# Antibody changes at a helical face of a Kribbella recombinase domain

The surface this antibody Fv covers is mostly helical, with hydrophobic side chains lying among charged and polar ones. It belongs to a resolvase/invertase-type recombinase catalytic domain-containing protein from Kribbella. All structures and binding outcomes here are computed, and none is measured.

Target: MTDYTRPLLLGYARRDLYLSDQHVARLKAELTKFAAVEGFAMGSTYVEHRESAPAAFNAMVDSIHRYELTAVVIPDWRHLALIGDPERIKQEFERVTGARFMLYDPGP

Starting design: VH: EVQLVESGGGLIQPGGSLRLSCAASGLTDDDYYDSWVRQAPGKGLEWVSVIYMFGYISYADSVKGRFTISRDNSKNTLYLQMNSLRAEDTAVYYCARTYDHVESWGQGTLVTVSS VL: DIQMTQSPSSLSASVGDRVTITCQASQDVRKYLNWYQQKPGKAPKLLIYDASNLQTGVPSRFSGSGSGTDFTFTISSLQPEDIATYYCQQDFGNRYTFGQGTRLEIK

Computed backbone of the complex, before any changes:
Amino acid sequence: MTDYTRPLLLGYARRDLYLSDQHVARLKAELTKFAAVEGFAMGSTYVEHRESAPAAFNAMVDSIHRYELTAVVIPDWRHLALIGDPERIKQEFERVTGARFMLYDPGP
Amino acid sequence: EVQLVESGGGLIQPGGSLRLSCAASGLTDDDYYDSWVRQAPGKGLEWVSVIYMFGYISYADSVKGRFTISRDNSKNTLYLQMNSLRAEDTAVYYCARTYDHVESWGQGTLVTVSS
Amino acid sequence: DIQMTQSPSSLSASVGDRVTITCQASQDVRKYLNWYQQKPGKAPKLLIYDASNLQTGVPSRFSGSGSGTDFTFTISSLQPEDIATYYCQQDFGNRYTFGQGTRLEIK
Repeated sequence: MTDYTRPLLLGYARRDLYLSDQHVARLKAELTKFAAVEGFAMGSTYVEHRESAPAAFNAMVDSIHRYELTAVVIPDWRHLALIGDPERIKQEFERVTGARFMLYDPGP
Repeated sequence: EVQLVESGGGLIQPGGSLRLSCAASGLTDDDYYDSWVRQAPGKGLEWVSVIYMFGYISYADSVKGRFTISRDNSKNTLYLQMNSLRAEDTAVYYCARTYDHVESWGQGTLVTVSS
Repeated sequence: DIQMTQSPSSLSASVGDRVTITCQASQDVRKYLNWYQQKPGKAPKLLIYDASNLQTGVPSRFSGSGSGTDFTFTISSLQPEDIATYYCQQDFGNRYTFGQGTRLEIK
């Protein structure tokens, strides 16, 4: 019998782009399905609140370093815009963590 | 261009504290990161600390727990609070700012830790 | 931490010579390797970022190449003003390290 462990995928999303906590719960369920399709086990989804930003993003970065993770799923690039310019955030994130962003919803 | 000026260096006894300041002037965009780098007399460069544009902070092991980097955006100033100073902390301390692959350095401030 | 080893530690060359400095990382740093020039009594100056990209205002005689663990810095035709100490530096991850430096002198 061969044991294996799927790599862990984290999620990141802004709370303020959703109307309710139920919408966020629905997103988390969709990200779990996305992870399975992409060959990952789904880990935590870090949800950023405007009043405490960038606390969730930084907690996510800590988890990536601690567990040496390789990827984070976000719904789309608007979710990085609370932290800074998305293109610069993407570049700095990849350099600082060695991980990459994956998009759940790249658009129509 | 961004200009950086360090201040706050000086002579201090072991166990003492100093706070370094790095005042930035020129174009200020929020999408930059700041670093402290030091150089002991006659020695090479040693990275000390960084604060990223997304606010994440990291320290070299040699200073972790003793030094604290911080930024006051309203004054466009970077700080390095240095506590429990040791002789091996003696160095010229530089601040550096990176914006869109352009990197600016200050001219440095000397910290001497000696009895 | 990732160890950065430069070779040589020092060298002398004549004006017009091609100069090559190497840098080896103890772990894969992808392309996240920078080259700095420091003249006596001055702050370091970034010349090359991400292994091969010239910083704004840096003369084209300077170049860099490599990825992973092995990197090369080249001055295609040495000029008198290039006397300095050169450092490689990795900025992959959240803990950065410099090489020990290469002192370049003009014969």

One helical stretch of the target supplies Phe57, Asn58, Val61, Asp62 and His65. Another supplies Arg88, Ile89, Glu92, Arg95 and Val96, with Ile83 nearby and the loop residues Asp85 and Gly98 at either end. Numbering runs sequentially along each chain and follows no antibody scheme. Binder residues are marked heavy-chain or light-chain, and unmarked residues are the target's.

Each trial changes the working design, the best so far, and is compared with it.

## Trial 1: heavy-chain D31F

It would seem that heavy-chain D31F leaves predicted affinity higher. In CDR-H1, the aspartate rests against target Arg88 and hydrogen-bonds to it through the backbone, but also sits near the like charge of Asp85. Phenylalanine gives up that bond and lies against Arg88, Ile89 and Glu92.

Elsewhere, heavy-chain Asp29 forms a salt bridge with Arg88, light-chain Arg30 forms one with Glu94, and heavy-chain Tyr52 bonds to Arg95, while heavy-chain Met53 and Phe54 lose some packing. Relief of repulsion, the ring's packing or these shifts could explain the gain. The change enters the working design.

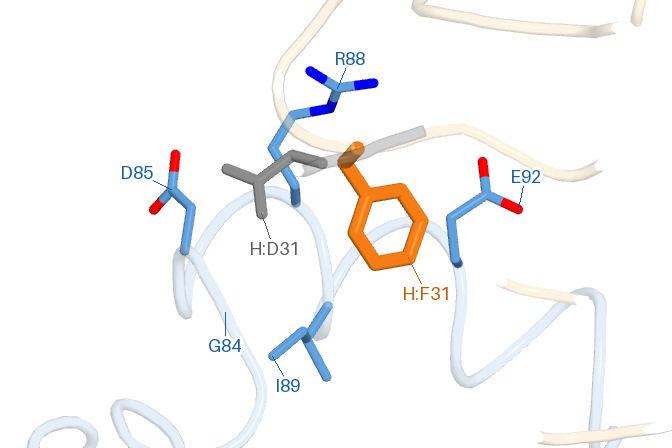
Heavy-chain D31F near target Asp85, Arg88, Ile89 and Glu92, with the old side chain gray, the new one orange and target residues blue. The close-ups each come from a single predicted structure, whose polar contacts are dashed; the discussion ignores those that don't recur across predictions.

## Trial 2: light-chain G93L

Light-chain G93L is flagged for a possible loss of predicted affinity. This CDR-L3 glycine makes a backbone-to-backbone hydrogen bond with target Arg95. Leucine keeps it and adds contact with Thr97, and heavy-chain Tyr56 gains packing, but heavy-chain Tyr52 loses its bond to Arg95. A bulky side chain so close to the target's backbone may disturb the fit. Glycine stays.

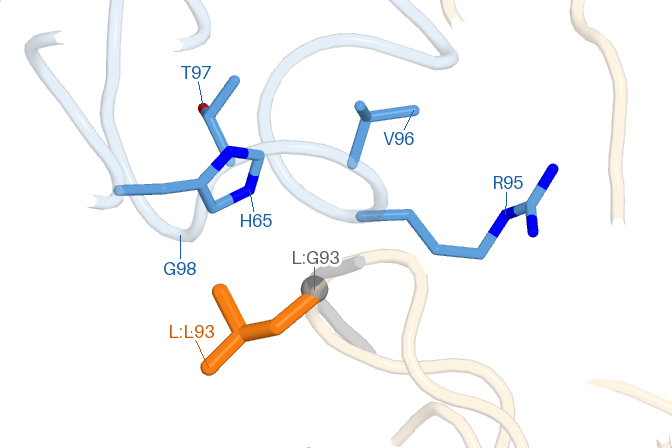
Light-chain G93L near target Arg95, Val96 and Thr97.

## Trial 3: light-chain D91S

The change here is light-chain D91S, and the predicted outcome for binding is a decline. The CDR-L3 aspartate holds target Arg95 through both a backbone hydrogen bond and a salt bridge. Serine keeps only the backbone bond, and neighboring light-chain Phe92 comes away from the arginine. Losing the negative charge is the likely cost, and aspartate is retained.

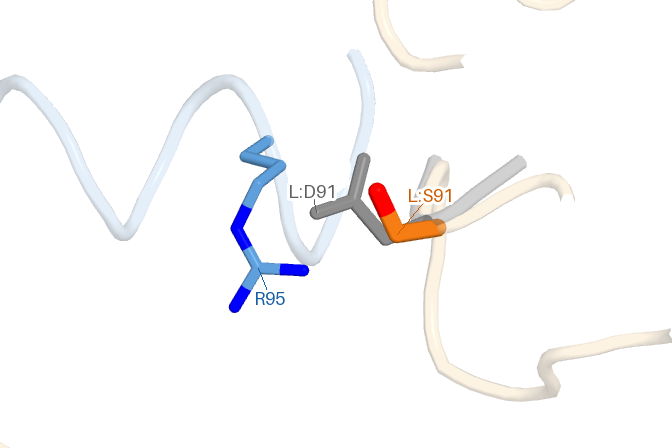
Light-chain D91S beside target Arg95.

## Trial 4: heavy-chain F54W

Heavy-chain F54W appears to raise predicted affinity. The CDR-H2 phenylalanine sits against target Phe57 and Ile83, with a backbone hydrogen bond to Asn58. Tryptophan keeps those hydrophobic partners and bonds to Asn58 through its side chain. The indole probably suits this spot because it offers a broader nonpolar face along with a hydrogen-bond donor. It joins heavy-chain D31F in the working design.

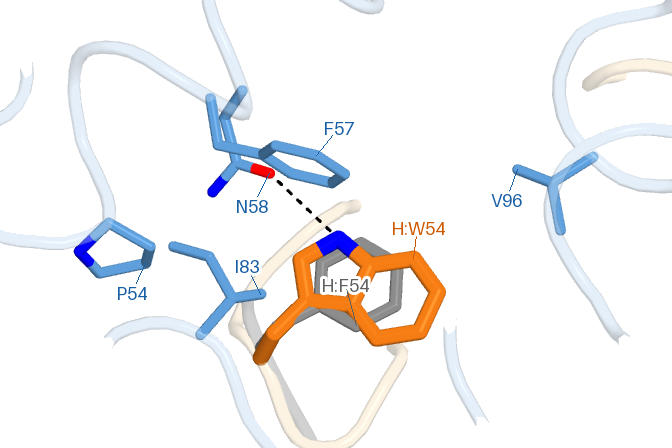
Heavy-chain F54W among target Phe57, Asn58, Ile83 and Val96.

## Trial 5: heavy-chain Y52A

For heavy-chain Y52A, the prediction flags a possible affinity loss. The CDR-H2 tyrosine hydrogen-bonds to target Arg95 and covers Val96, whereas alanine makes no lasting contact. A ring with a polar tip seems well matched to these adjacent charged and hydrophobic residues, although the trial cannot separate the two roles. Tyrosine stays.

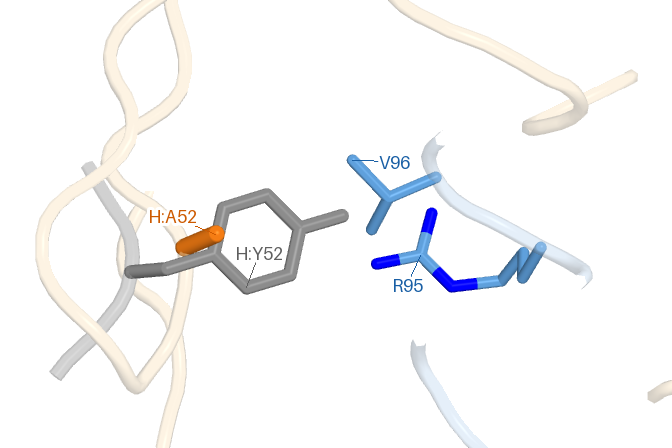
Heavy-chain Y52A beside target Arg95 and Val96.

## Trial 6: heavy-chain Y56P

The binder receives heavy-chain Y56P, and modelled binding declines sharply. Tyrosine at this CDR-H2 position lies along target Asn58 and Val61 and hydrogen-bonds to Asp62. Proline keeps only Val61.

Despite a little new packing elsewhere, heavy-chain Trp54 loses its bond to Asn58, and light-chain Arg30 and Tyr32 lose their polar links to Glu94. Proline may both remove a useful ring and distort the loop. The change is dropped.

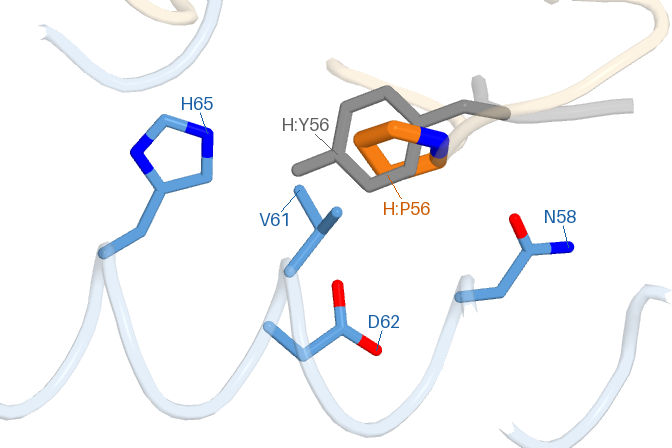
Heavy-chain Y56P near target Asn58, Val61, Asp62 and His65.

## Trial 7: light-chain D91E

It would seem that light-chain D91E leaves predicted affinity about where it was. Glutamate keeps the backbone bond to target Arg95 but not the salt bridge, and heavy-chain Trp54 picks up Ile89. Serine also lost the bridge and fared worse, so a negative charge near the arginine may matter more than an exact pairing. With no clear gain, aspartate remains.

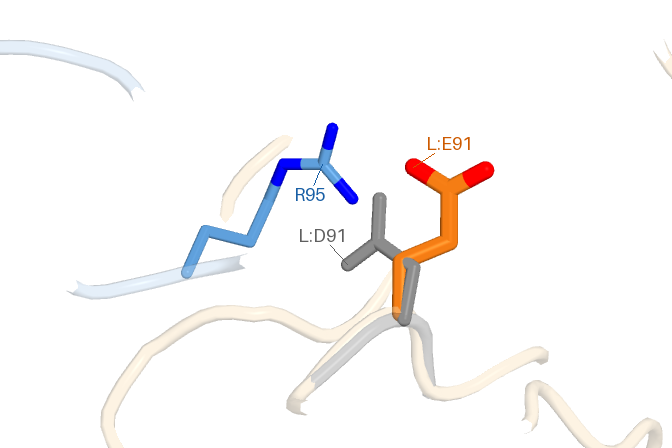
Light-chain D91E beside target Arg95.

## Trial 8: light-chain D91W

Light-chain D91W draws a flag for a possible drop in computed affinity. Tryptophan preserves the backbone bond to target Arg95 and replaces the salt bridge with packing. Heavy-chain Trp54 and Tyr56 gain contacts, but heavy-chain Tyr52 loses its bond to Arg95 and light-chain Tyr32 leaves Glu94.

Both neutral replacements do worse while the acidic one holds level, which points to charge as the useful property. The working design is unchanged.

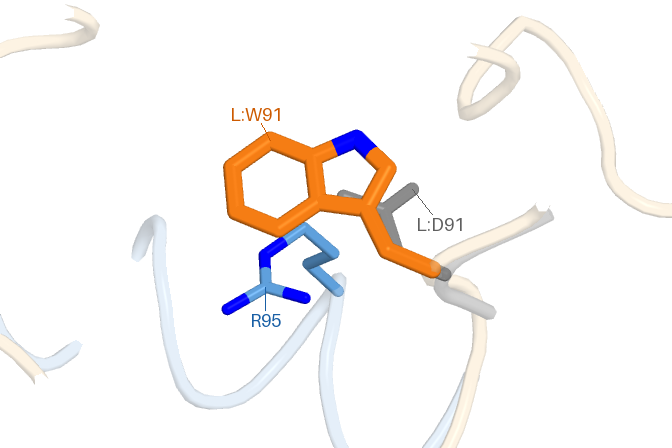
Light-chain D91W beside target Arg95.

## Trial 9: heavy-chain F31S

With heavy-chain F31S, the expected outcome for binding is essentially no change. Serine still touches target Arg88 but gives up Ile89 and Glu92. Heavy-chain Trp54 takes over those contacts, and heavy-chain Met53 returns to Arg88.

The ring therefore looks dispensable in this setting. The earlier gain from heavy-chain D31F may owe more to removing an acid near Asp85 than to adding an aromatic group. Phenylalanine stays, since serine offers no advantage.

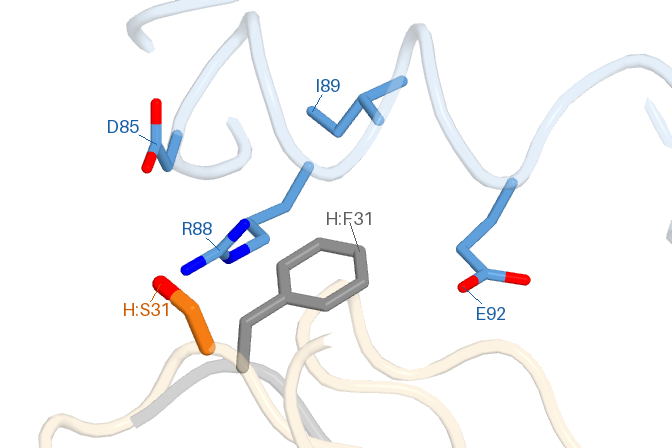
Heavy-chain F31S near target Asp85, Arg88, Ile89 and Glu92.

## Trial 10: light-chain Y96S

Light-chain Y96S seems to leave predicted affinity much as it was. This CDR-L3 tyrosine hydrogen-bonds to target Arg95 in the starting model but only grazes it in the working design. Serine has no stable contact, so there is apparently little to lose. The change is not adopted.

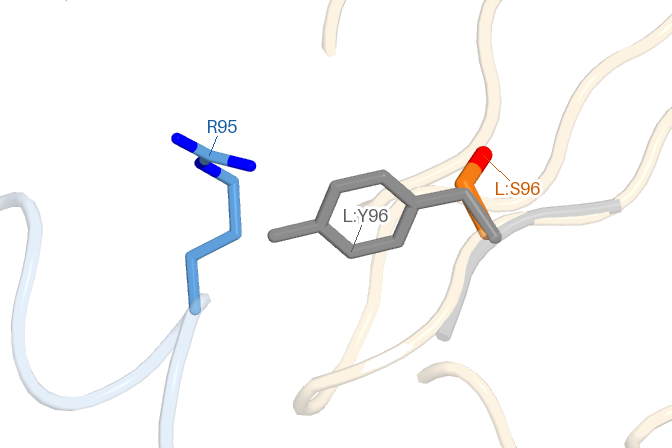
Light-chain Y96S near target Arg95.

## Trial 11: heavy-chain Y33A

The flag on heavy-chain Y33A is a possible loss of modelled affinity. The CDR-H1 tyrosine both leans on target Arg95 and hydrogen-bonds to it, and alanine does neither. Unlike light-chain Tyr96, this ring is closely engaged with the arginine, which probably explains why removing it costs more. Tyrosine is kept.

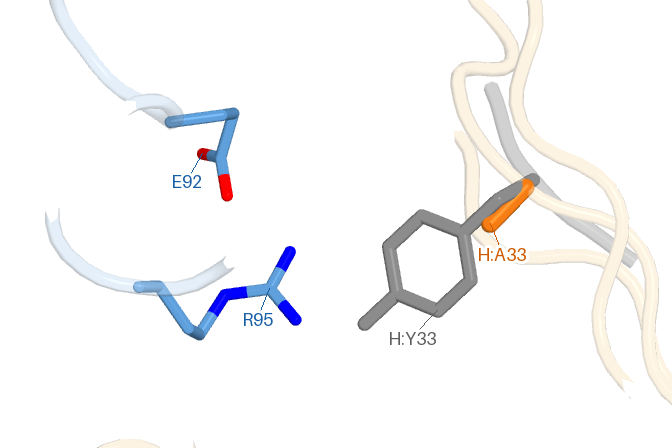
Heavy-chain Y33A near target Glu92 and Arg95.

## Trial 12: heavy-chain W54S

Heavy-chain W54S is introduced, and the predicted outcome for binding is a steep decline. Tryptophan covers target Phe57 and Ile83 and bonds to Asn58. With serine, the binder cannot be placed reliably, so there are no new contacts to interpret. The order of tryptophan, phenylalanine and then serine suggests that a large aromatic group anchors the interface here. Tryptophan stays.

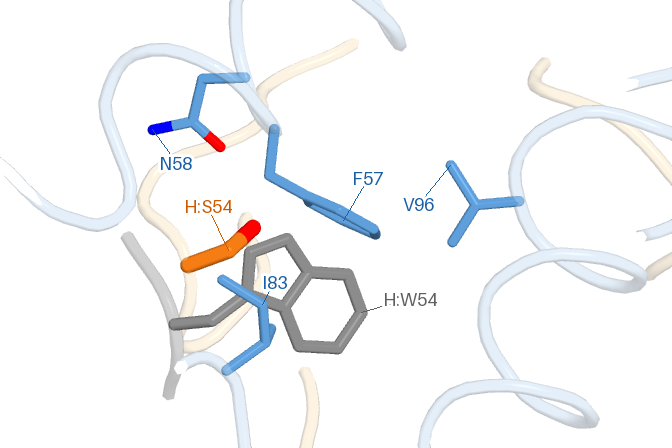
Heavy-chain W54S near target Phe57, Asn58, Ile83 and Val96.

## Trial 13: light-chain F92M

It would seem that light-chain F92M leaves predicted affinity far lower. The CDR-L3 phenylalanine rests on target Arg95 and Gly98, while methionine just brushes Arg95. Light-chain Arg30 and Tyr32 also let go of Glu94. Extra packing by heavy-chain Trp54 and a backbone bond from light-chain Gly93 to Val96 do not compensate.

Hydrophobicity alone appears insufficient, perhaps because a flat, rigid ring fits the end of this helix better than a flexible chain. The change is discarded.

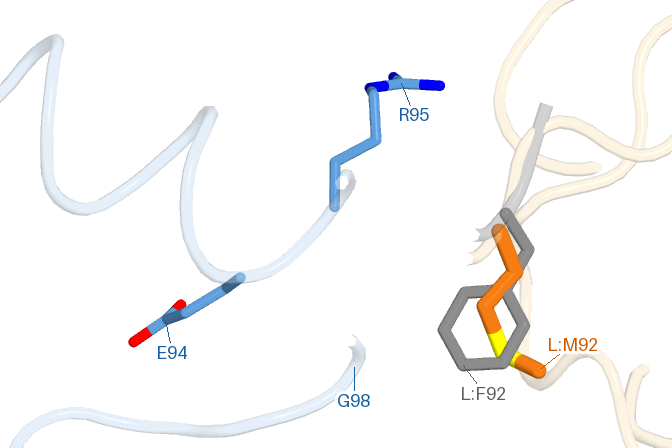
Light-chain F92M near target Glu94, Arg95 and Gly98.

## Trial 14: light-chain G93D

Light-chain G93D is flagged for a possibly large loss of predicted affinity. Glycine bonds to the backbone of target Arg95, but aspartate yields no trustworthy model of the complex, so contacts cannot explain the result. Since leucine also did worse, the position may need glycine's small size or backbone freedom, even with a positive charge nearby. Glycine remains.

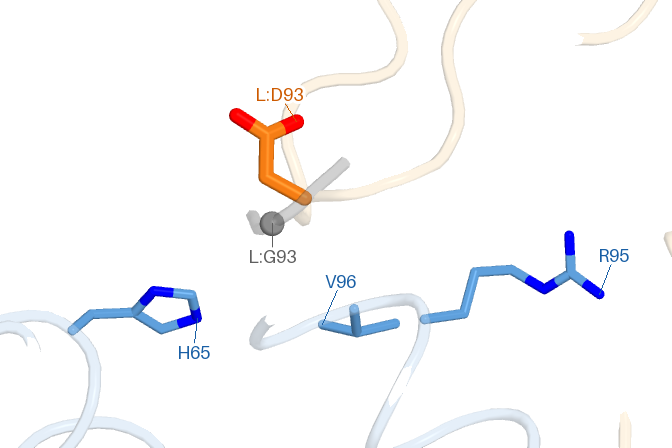
Light-chain G93D near target His65, Arg95 and Val96.

## Trial 15: light-chain R30F

Light-chain R30F is applied, and computed binding falls substantially. The CDR-L1 arginine forms a salt bridge with target Glu94, hydrogen-bonds to the backbone of Gly98 and lies against both. Phenylalanine makes no persistent contact. Light-chain Tyr32 loses Glu94 too, although heavy-chain Trp54 gains Ile89. An acid and an exposed backbone presumably call for a long, positive hydrogen-bond donor. Arginine is retained.

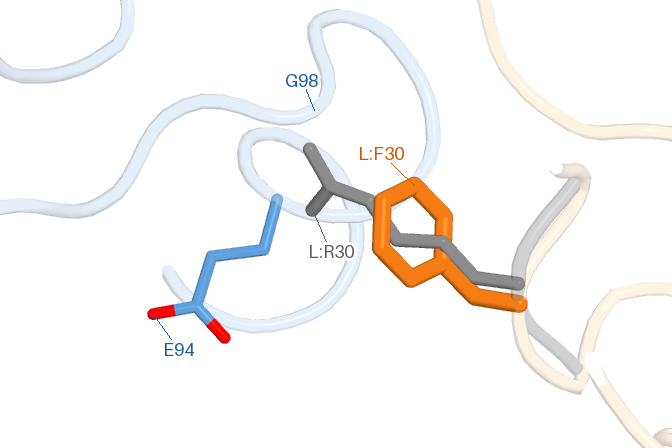
Light-chain R30F beside target Glu94 and Gly98.

## Trial 16: heavy-chain G55P

Heavy-chain G55P appears to lower predicted affinity. The CDR-H2 glycine hardly reaches target Asn58. Proline adds a backbone bond to it and contact with Pro54, while heavy-chain Tyr56 gains packing on Asp62. These additions do not account for the decline. One possibility is that proline strains a turn that glycine adopts easily. The working design keeps glycine.

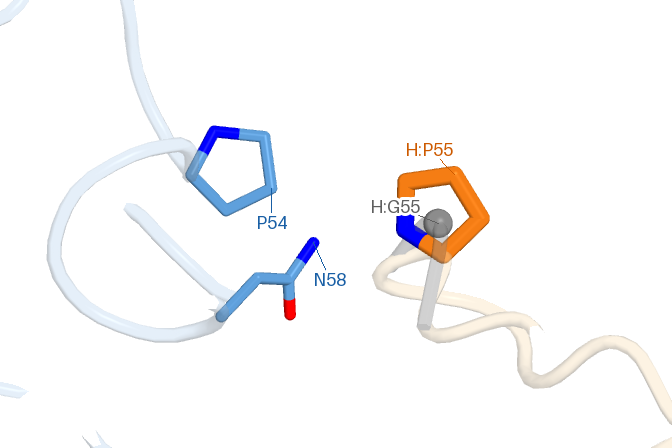
Heavy-chain G55P near target Pro54 and Asn58.

## Trial 17: heavy-chain M53F

The flag on heavy-chain M53F is a possible gain in predicted affinity. The CDR-H2 methionine only skims target Ile83 and Gly84, whereas phenylalanine settles against Arg88 and Ile89.

Its neighbors adjust: heavy-chain Phe31 trades Ile89 and Glu92 for Asp85, and heavy-chain Tyr33 and Trp54 move onto Glu92, with the tyrosine giving up its packing on Arg95. The new ring probably fills a loosely occupied space beside the isoleucine and the arginine's long side chain. The change is carried forward.

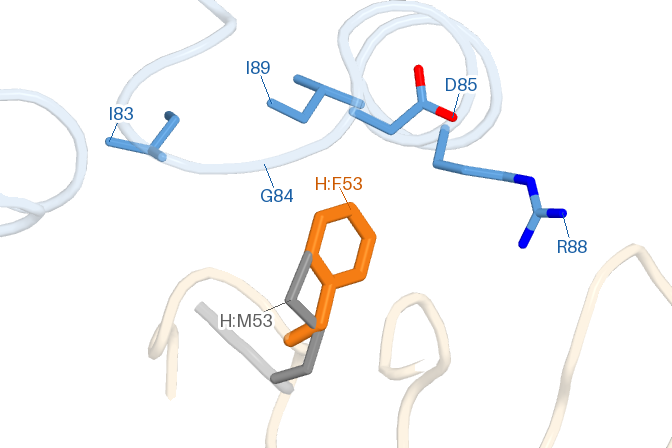
Heavy-chain M53F near target Ile83, Gly84, Asp85, Arg88 and Ile89.

## The resulting design

The best design overall carries heavy-chain D31F/M53F/F54W and the original light chain. It is predicted to bind far better than the starting design, and its interface is modelled with confidence.

Final design: VH: EVQLVESGGGLIQPGGSLRLSCAASGLTDDFYYDSWVRQAPGKGLEWVSVIYFWGYISYADSVKGRFTISRDNSKNTLYLQMNSLRAEDTAVYYCARTYDHVESWGQGTLVTVSS VL: DIQMTQSPSSLSASVGDRVTITCQASQDVRKYLNWYQQKPGKAPKLLIYDASNLQTGVPSRFSGSGSGTDFTFTISSLQPEDIATYYCQQDFGNRYTFGQGTRLEIK

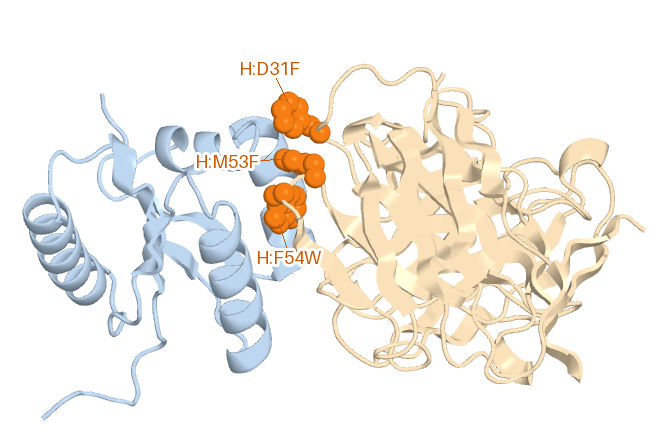
The final complex, with the target pale blue, the binder pale orange and side chains that differ from the start as orange spheres.

## What this target wants from a binder

The predictions favor an aromatic CDR-H2. Heavy-chain Trp54 covers the hydrophobic area around target Phe57 while bonding to Asn58, and heavy-chain Phe53 covers Arg88 and Ile89. Heavy-chain Tyr56 lies along the helix at Val61, though it was compared only with proline.

Around target Arg95, they favor tyrosines at heavy-chain 33 and 52, an acid at light-chain 91 and phenylalanine at light-chain 92. Target Glu94 and Gly98 are best served, among the residues tried, by arginine at light-chain 30. There is more latitude at heavy-chain 31, where phenylalanine and serine perform alike, and at light-chain 96.

The predictions argue against aspartate at heavy-chain 31 near target Asp85, proline at heavy-chain 55 or 56, replacing light-chain Gly93, and stripping the closely engaged rings or charges. Added contacts help only in some places, and several variants gain them while losing predicted affinity.